Researcher: The target is EthD, an ethyl tert-butyl ether degradation protein from Helotiales: MASQEIVVTLLYPATEKFDMNYYLTSHMATVEKQFTPTGLTKWQVVKAAPDTGYSTVCHLWFKSKEAADECFASAGNIMADIPNYTDVKPVTIGGQVVGGN

The starting design is an antibody Fv: VH: QVQLVQSGAEVKKPGASVKVSCKASGYTFTSYQVNWVRQAPGQGLEWMGNIDPGNGNTNYNEKFKNRVTMTRDTSTSTVYMELSSLRSEDTAVYYCARDIADILAYWGQGTLVTVSS VL: DIVMTQSPDSLAVSLGERATINCKSSQSLGDEFDYFFEPTWYQQKPGQPPKLLIYWSSIRFSGVPDRFSGSGSGTDFTLTISSLQAEDVAVYYCQNDDITSATFGGGTKVEIK

This is the structural model for those sequences.
Amino acid sequence: MASQEIVVTLLYPATEKFDMNYYLTSHMATVEKQFTPTGLTKWQVVKAAPDTGYSTVCHLWFKSKEAADECFASAGNIMADIPNYTDVKPVTIGGQVVGGN
Amino acid sequence: QVQLVQSGAEVKKPGASVKVSCKASGYTFTSYQVNWVRQAPGQGLEWMGNIDPGNGNTNYNEKFKNRVTMTRDTSTSTVYMELSSLRSEDTAVYYCARDIADILAYWGQGTLVTVSS
Amino acid sequence: DIVMTQSPDSLAVSLGERATINCKSSQSLGDEFDYFFEPTWYQQKPGQPPKLLIYWSSIRFSGVPDRFSGSGSGTDFTLTISSLQAEDVAVYYCQNDDITSATFGGGTKVEIK
């Protein structure tokens, strides 16, 4: 049976206005609390290297695409919090996990 | 408390230019982009372009690229949109709107520009 | 550029009934993993600037009543007013909010039947 696990990666375009402390201690705490019961299994935040075009990258692992859809369908409060830590809209990419350790 | 207050109505002849101002208050002026959107009488909304007041960078709709110039004055928290070579089709209400994360949440009251012979 | 096409051009609905406004994009506004994609929805009453209602397809802006909801994916999007009130008479616009190529739909006028 093929794995249903997926990753949604949020890439925040380069900006001088990203409050990393708020993001890690308030925003992601809310994400973890709200999404974990519905199928978030792991999250990871990366401070991107300089001159990549991005400042922050967030990886979210979900047990399935359906779980991710359900999480984001109820994520109005989480999305409305974005202006509290940054002035940019994240770019998303995602896909099925097909390998790893 | 976010407020965008635009300059008053203008009447112009074809071939002239118009410069509309948009004064911002209630937020950090340089932190958010400002967009310009126009609306001809009885018509829909048309995006003209935006400006980042922090660095002055602009993006213009290709339709207006050769006739529009957007600038800002950080000392007065004011953005400007200048449209040159006016024609009767440019008669419209011109709006400024504050952008945050590509969302136009706050709009100025609009400035009517009438272009007539 | 992405073209946003609204339907219907006008809509007459009885007070308390559901109003449904459709917006179709000429291209998909993102793949199945794009949870922050367009459209944005605006309400405009006569003599007033547009007012933000819904952004990122389904997120209500602060102060917007619960009767307004947005949905859709791919190329097909819907604004729904679940129980029309007198103050909802307005023109509604969808927008592709890509910062470098923002475009609006043609608008949908909502009236009381």

How does it sit?

Modeller: Every structure and outcome here is predicted rather than measured. Numbering runs sequentially along each chain, and binder residues are labelled heavy or light.

Light Glu32, Phe33, Asp34, Tyr35 and Phe36, in CDR-L1, reach target residues including Lys65, Asp69, Phe72 and Thr92. Light Trp56 and Ile59 lie against target Met79, light Asp97 forms a salt bridge with target Lys89, and heavy Ala101 touches target Val88 and Lys89. This design is our initial template.

Researcher: Does light Tyr35Phe make it a weaker binder?

Modeller: Yes, it is predicted to be weaker. The tyrosine rests against target Ala68, Asp69 and Phe72 and hydrogen-bonds to Asp69. Phenylalanine lacks the hydroxyl, and the variant finds no reliable pose, suggesting that this bond helps seat the loop.

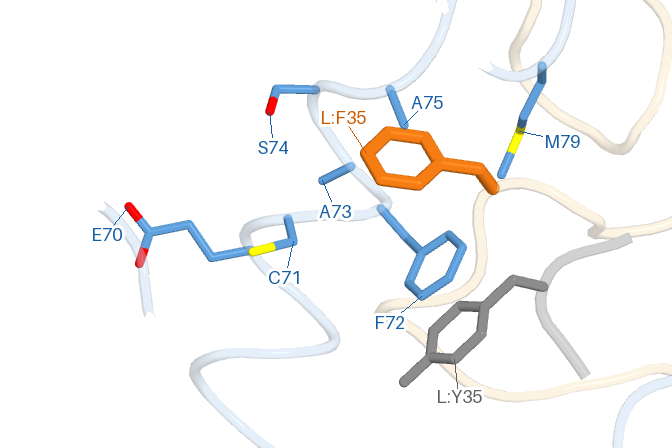
Light Tyr35Phe laid onto the template's pose near target Phe72 and Met79, with the old side chain gray, the new one orange and target residues blue. Only one of the repeated predictions is pictured each time, with dashes for its possible hydrogen bonds; the text follows the consensus of the predictions, so the two can differ.

Researcher: Does light Phe33Ser strengthen or weaken the complex?

Modeller: It weakens the modelled complex, leaving the pose uncertain. The ring covers target Ile6, Lys65, Gly94 and Gly95. Glycines leave a strand's backbone exposed as a flat surface, which serine is probably too small to cover.

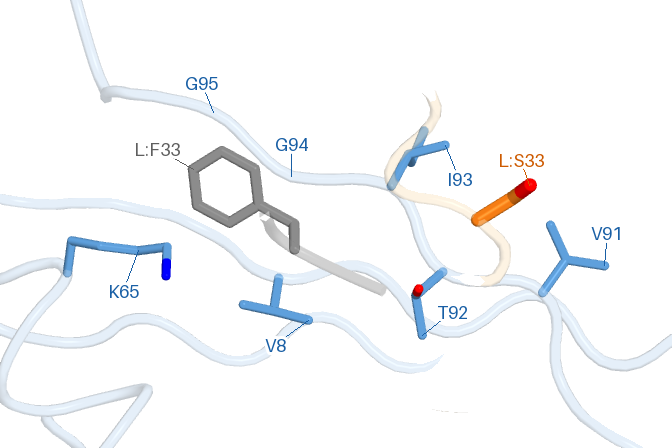
Light Phe33Ser laid onto the template's pose beside target Lys65, Gly94 and Gly95.

Researcher: Can I order light Glu38Asp without worrying about losing binding?

Modeller: Yes, binding is expected to improve, and this becomes the template. Either acid only grazes target Lys89. Meanwhile, light Asp34 loses its hydrogen bond to target Thr92, light Phe36 leaves target Leu10, and light Asp97 loses its salt bridge. The contacts don't explain the gain.

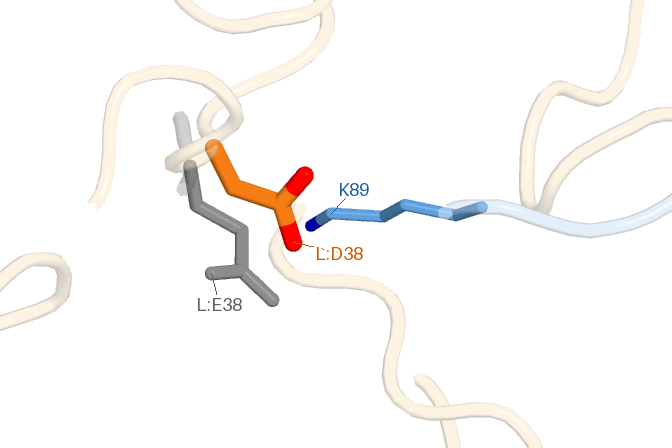
Light Glu38Asp beside target Lys89.

Researcher: Does light Phe33Tyr/Asp34Glu make it a weaker binder?

Modeller: No, a stronger one by prediction, so both substitutions join the template. Light Tyr33 gives up target Ile6 but keeps the ring's other contacts and a backbone hydrogen bond to target Thr92. Light Glu34, like the aspartate, just brushes Thr92.

Light Tyr35 gains contact and a backbone hydrogen bond with Thr92, and heavy Asp102 gains a salt bridge to target Lys89, while light Glu32 and Phe36 lose backbone hydrogen bonds. The loop seems to resettle, but this variant cannot tell us which substitution is responsible.

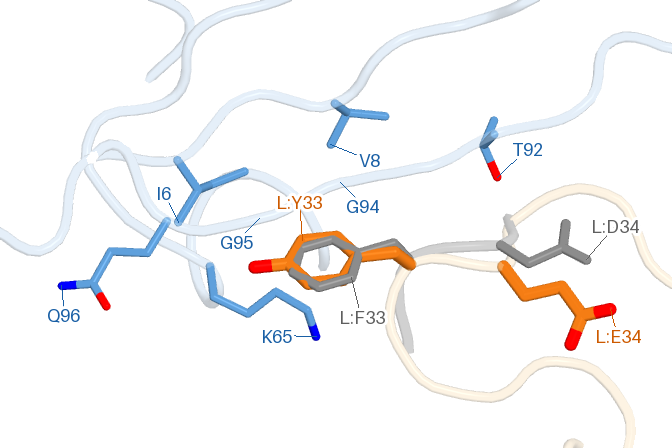
Light Phe33Tyr/Asp34Glu near target Lys65, Thr92, Gly94 and Gly95.

Researcher: Does light Phe36Leu strengthen or weaken the complex?

Modeller: It is predicted to weaken it greatly. The phenylalanine nestles among target Leu10, Met79, Ile82, Lys89, Pro90 and Thr92, a largely hydrophobic patch. Leucine yields no dependable pose, so hydrophobicity alone seems insufficient without the ring's size and shape.

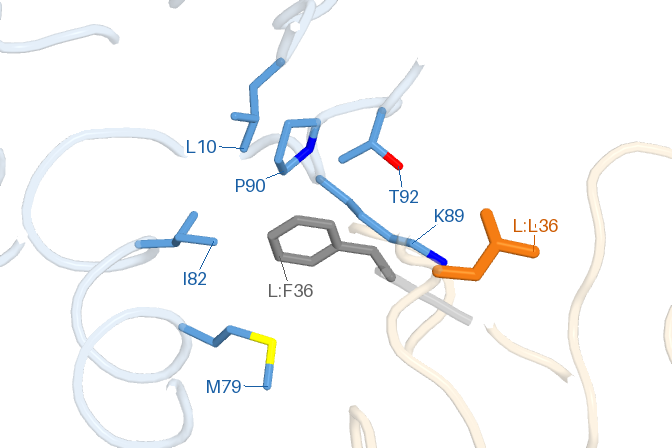
Light Phe36Leu among target Leu10, Met79, Ile82 and Pro90.

Researcher: Can I safely order heavy Ala101Met/light Tyr33His?

Modeller: No, predicted binding drops sharply, and no clear pose emerges. Methionine might crowd target Val88 and Lys89, where the alanine sits, while histidine offers a smaller, more polar ring to target Gly94 and Gly95. Either could be responsible.

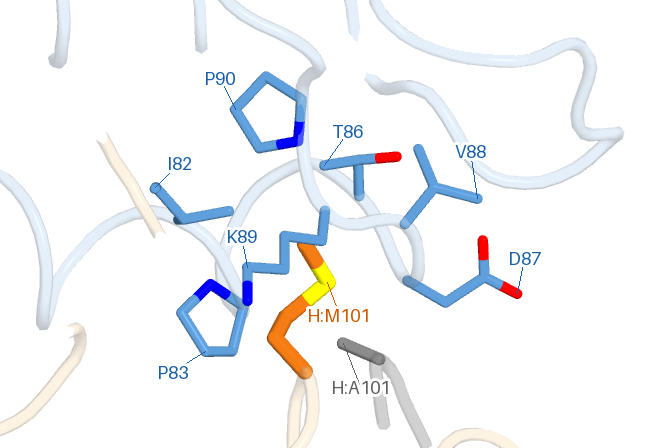
Heavy Ala101Met beside target Val88 and Lys89.

Researcher: Does light Tyr35Arg/Ile59Trp make it a weaker binder?

Modeller: Yes, weaker in the prediction, and the pose changes. Light Tyr35 touches target Val8 and Phe72 and bonds to Asp69 and Thr92, whereas arginine holds no consistent contact. Light residue 59 leaves target Gly76, Met79 and Ala80 and, as tryptophan, meets Ile6, Lys65, Gly94 and Gly95, hydrogen-bonding to Asp69. Another aromatic thus takes the surface light Tyr33 occupies in the template.

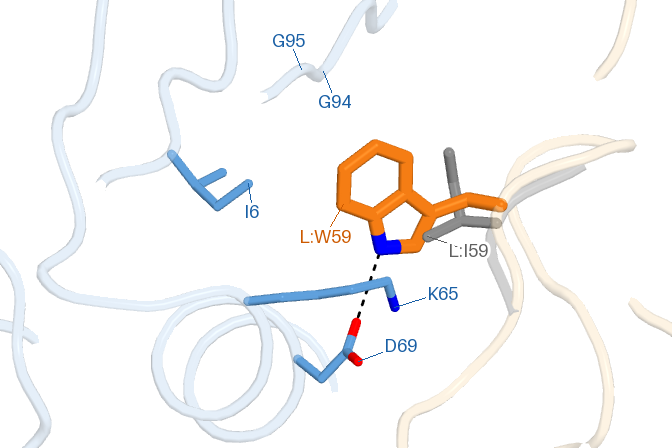
Light Ile59Trp near target Ile6, Lys65, Asp69 and Gly94, with the old binder laid onto the new pose.

Researcher: Does light Phe36Arg strengthen or weaken the complex?

Modeller: It severely weakens the computed complex, which has no settled pose. Replacing the ring would put a positive charge among target Leu10, Met79 and Ile82 and close to Lys89, probably a poor environment for it.

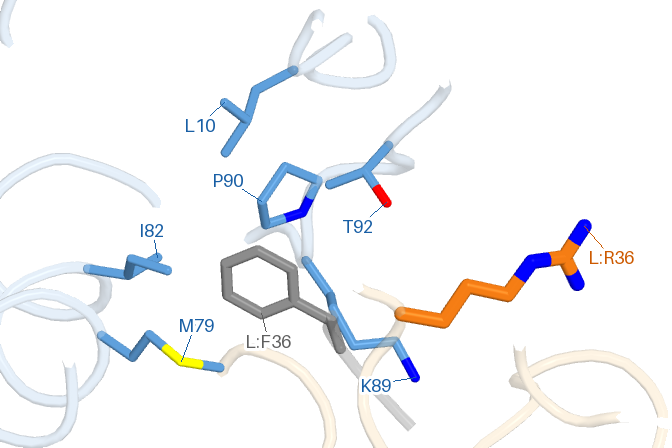
Light Phe36Arg near target Leu10, Met79, Ile82 and Lys89.

Researcher: Can I order heavy Ile100Thr/light Tyr33Leu without losing binding?

Modeller: No, binding is expected to fall a long way. Heavy Thr100 touches target Asp87 as isoleucine does. Light Leu33, however, keeps only target Gly94, losing Lys65, Gly95 and the backbone bond to Thr92, and light Tyr35 loses some contact with Thr92. That points toward the missing ring, though the substitutions aren't separated.

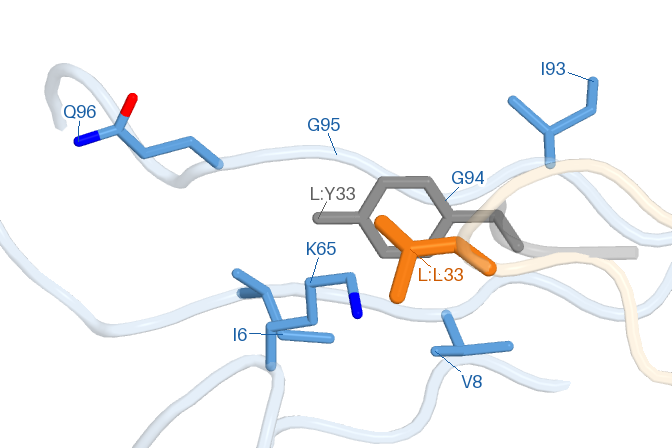
Light Tyr33Leu beside target Lys65, Gly94 and Gly95.

Researcher: Does heavy Tyr32Trp/light Phe36Asp make it a weaker binder?

Modeller: Yes, much weaker by prediction, with no trustworthy pose. Heavy Tyr32 hydrogen-bonds to target Lys17 and touches Asp87, and tryptophan lacks its hydroxyl. Aspartate at light 36 brings a small, charged group to the hydrophobic patch, which could well be enough to explain the loss.

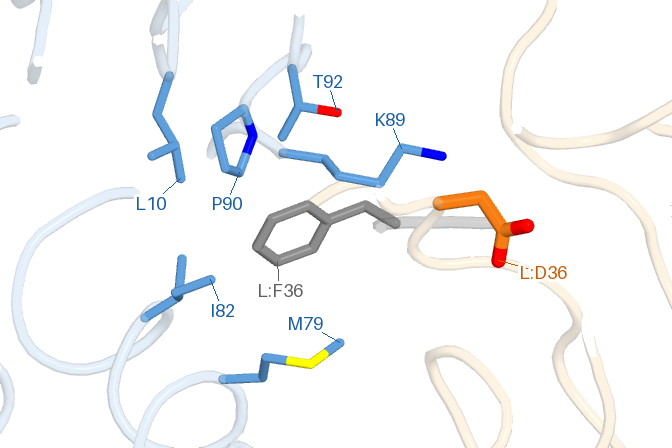
Light Phe36Asp among target Leu10, Met79, Ile82 and Pro90.

Researcher: Does light Tyr33Phe strengthen or weaken the complex?

Modeller: Neither, as predicted binding is about the same, and the template keeps tyrosine. Phenylalanine retains target Lys65, Gly94, Gly95 and the backbone bond to Thr92, and adds Val8. The hydroxyl looks dispensable here, suggesting that the earlier paired gain owes more to light Asp34Glu.

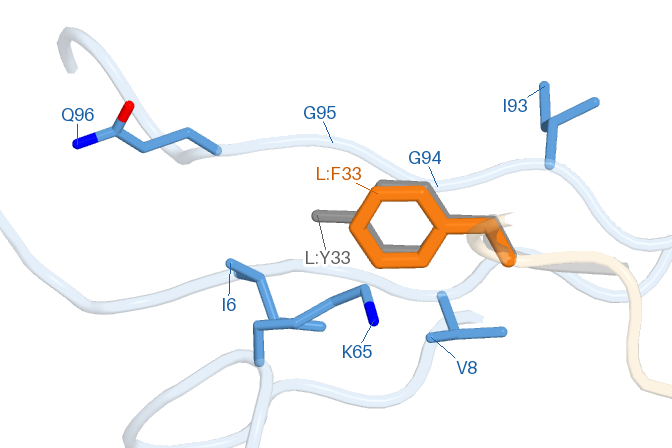
Light Tyr33Phe near target Val8, Lys65, Gly94 and Gly95.

Researcher: Can I safely order light Glu32Gly/Tyr35Phe?

Modeller: No, modelled binding drops steeply and the pose is unresolved. Glycine removes the side chain lying against target Lys65 and may loosen the loop. Phenylalanine again removes the hydroxyl available to target Asp69, a change already unfavorable alone in the starting design.

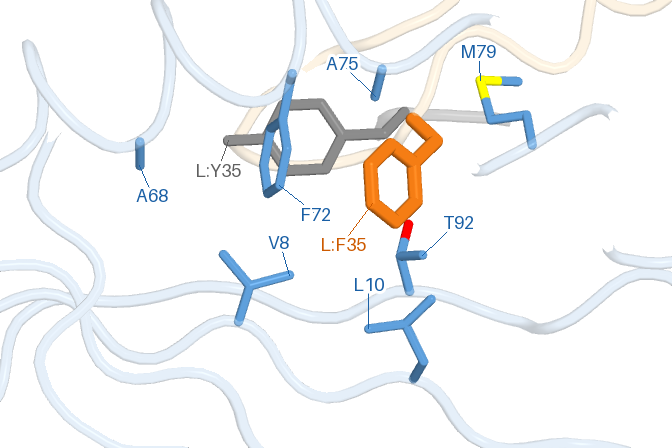
Light Tyr35Phe near target Val8, Phe72 and Thr92.

Researcher: Does heavy Ser31Trp/light Tyr33His make it a weaker binder?

Modeller: Yes, it is predicted to be far weaker, without a convincing pose. Heavy Ser31 only skims target Lys17 and Asp87, and tryptophan adds considerable bulk there. Histidine again replaces the ring over the target's glycines. Its presence in both poor pairs makes it suspect, but it is never tested alone.

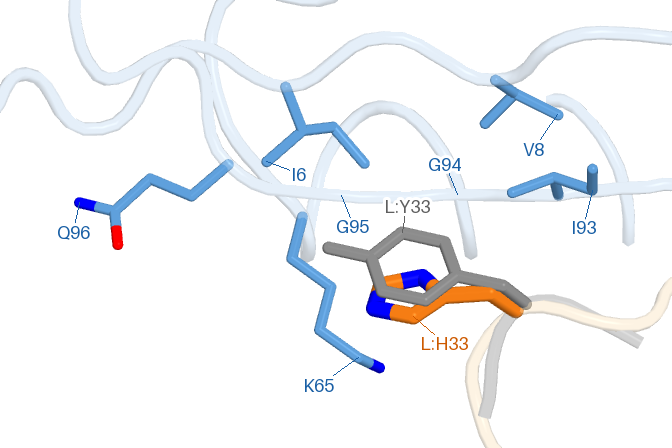
Light Tyr33His beside target Lys65, Gly94 and Gly95.

Researcher: Does light Tyr33Thr/Tyr55Trp strengthen or weaken the complex?

Modeller: The prediction is a large weakening, with no stable placement. Light Tyr55, in the framework, has only glancing contact with target Met79, Ala80 and Pro83. Threonine at light 33 probably leaves the target's glycines uncovered, as serine would, though the tryptophan may contribute.

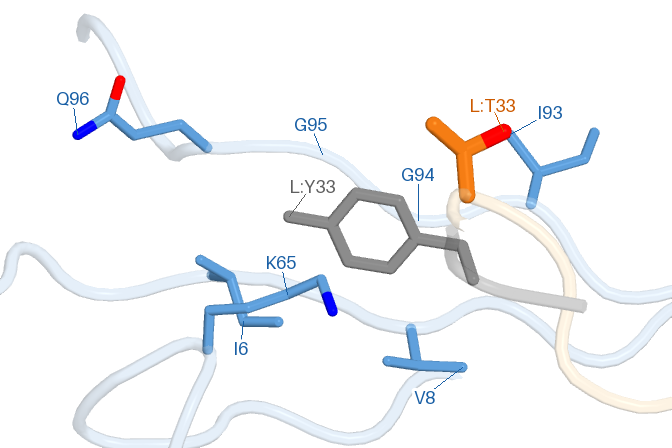
Light Tyr33Thr beside target Lys65, Gly94 and Gly95.

Researcher: Can I order light Tyr35Leu without worrying about losing binding?

Modeller: No, expected binding falls heavily, and no pose is well supported. Leucine has neither the ring that meets target Val8, Phe72 and Thr92 nor a hydroxyl for Asp69. Together with the phenylalanine result, this suggests the site favors tyrosine specifically.

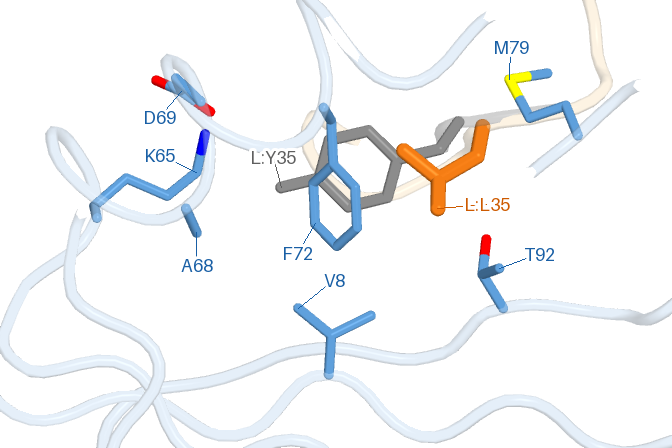
Light Tyr35Leu near target Val8, Asp69, Phe72 and Thr92.

Researcher: Does heavy Ile100Arg/light Asp97Ser make it a weaker binder?

Modeller: No, it is predicted to be stronger, and both substitutions are kept. Isoleucine touches only target Asp87, while arginine lies along Pro83, Thr86 and Asp87 and hydrogen-bonds to the backbones of Pro83 and Thr86. Its guanidinium suits the carbonyls typically exposed where a helix ends. Light Asp97 has no lasting contact in the template, and serine merely grazes target Lys89.

Heavy Ile103 now reaches target Pro83, and heavy Asp52 forms a salt bridge with target Lys17, though it also nears the like-charged Asp87. Heavy Tyr32 loses Asp87. Arginine is the likelier contributor, but it isn't isolated.

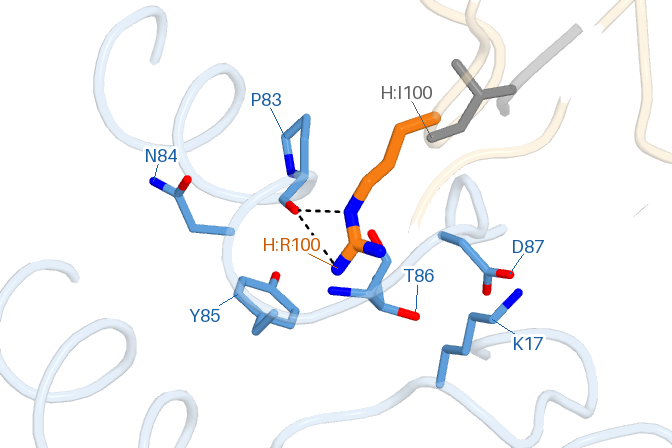
Heavy Ile100Arg near target Pro83, Thr86 and Asp87.

Researcher: Which design is best overall?

Modeller: That last variant, carrying heavy Ile100Arg and light Phe33Tyr/Asp34Glu/Glu38Asp/Asp97Ser. It has a confidently modelled interface and far better predicted binding than the start.

Its sequence is: VH: QVQLVQSGAEVKKPGASVKVSCKASGYTFTSYQVNWVRQAPGQGLEWMGNIDPGNGNTNYNEKFKNRVTMTRDTSTSTVYMELSSLRSEDTAVYYCARDRADILAYWGQGTLVTVSS VL: DIVMTQSPDSLAVSLGERATINCKSSQSLGDEYEYFFDPTWYQQKPGQPPKLLIYWSSIRFSGVPDRFSGSGSGTDFTLTISSLQAEDVAVYYCQNSDITSATFGGGTKVEIK

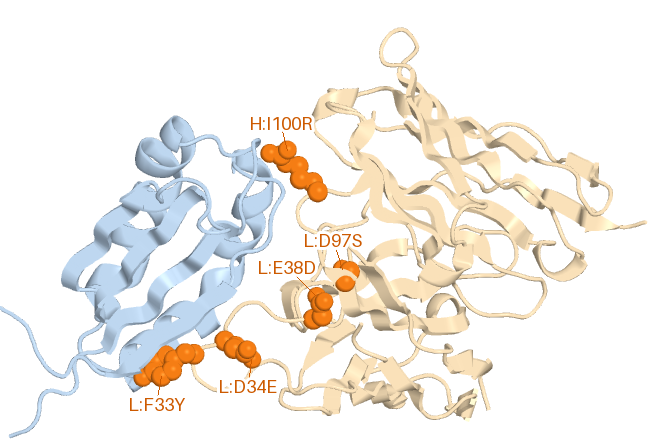
The whole final complex, with the target pale blue, the binder pale orange and side chains that differ from the start as orange spheres.

Researcher: What does this target want from a binder?

Modeller: The predictions favor three aromatics in CDR-L1: phenylalanine or tyrosine at light 33 over target Gly94 and Gly95, tyrosine at light 35 reaching target Asp69, and phenylalanine at light 36 against target Leu10, Met79 and Ile82. Light Trp56 and Ile59 add hydrophobic cover around target Met79.

Around that core, they favor glutamate at light 34 and aspartate at light 38, which forms a salt bridge with target Lys89 in the final model. On the heavy side, the best design has Arg100 bonding to the target's backbone, a small Ala101 beside target Val88, and Asp52 facing target Lys17.

They argue against removing the light Tyr35 hydroxyl or replacing any of the three rings with small, aliphatic or charged side chains. Added bulk at heavy 31, 32 and 101 or light 55 and 59 appears only in unfavorable pairs, so that caution is less certain.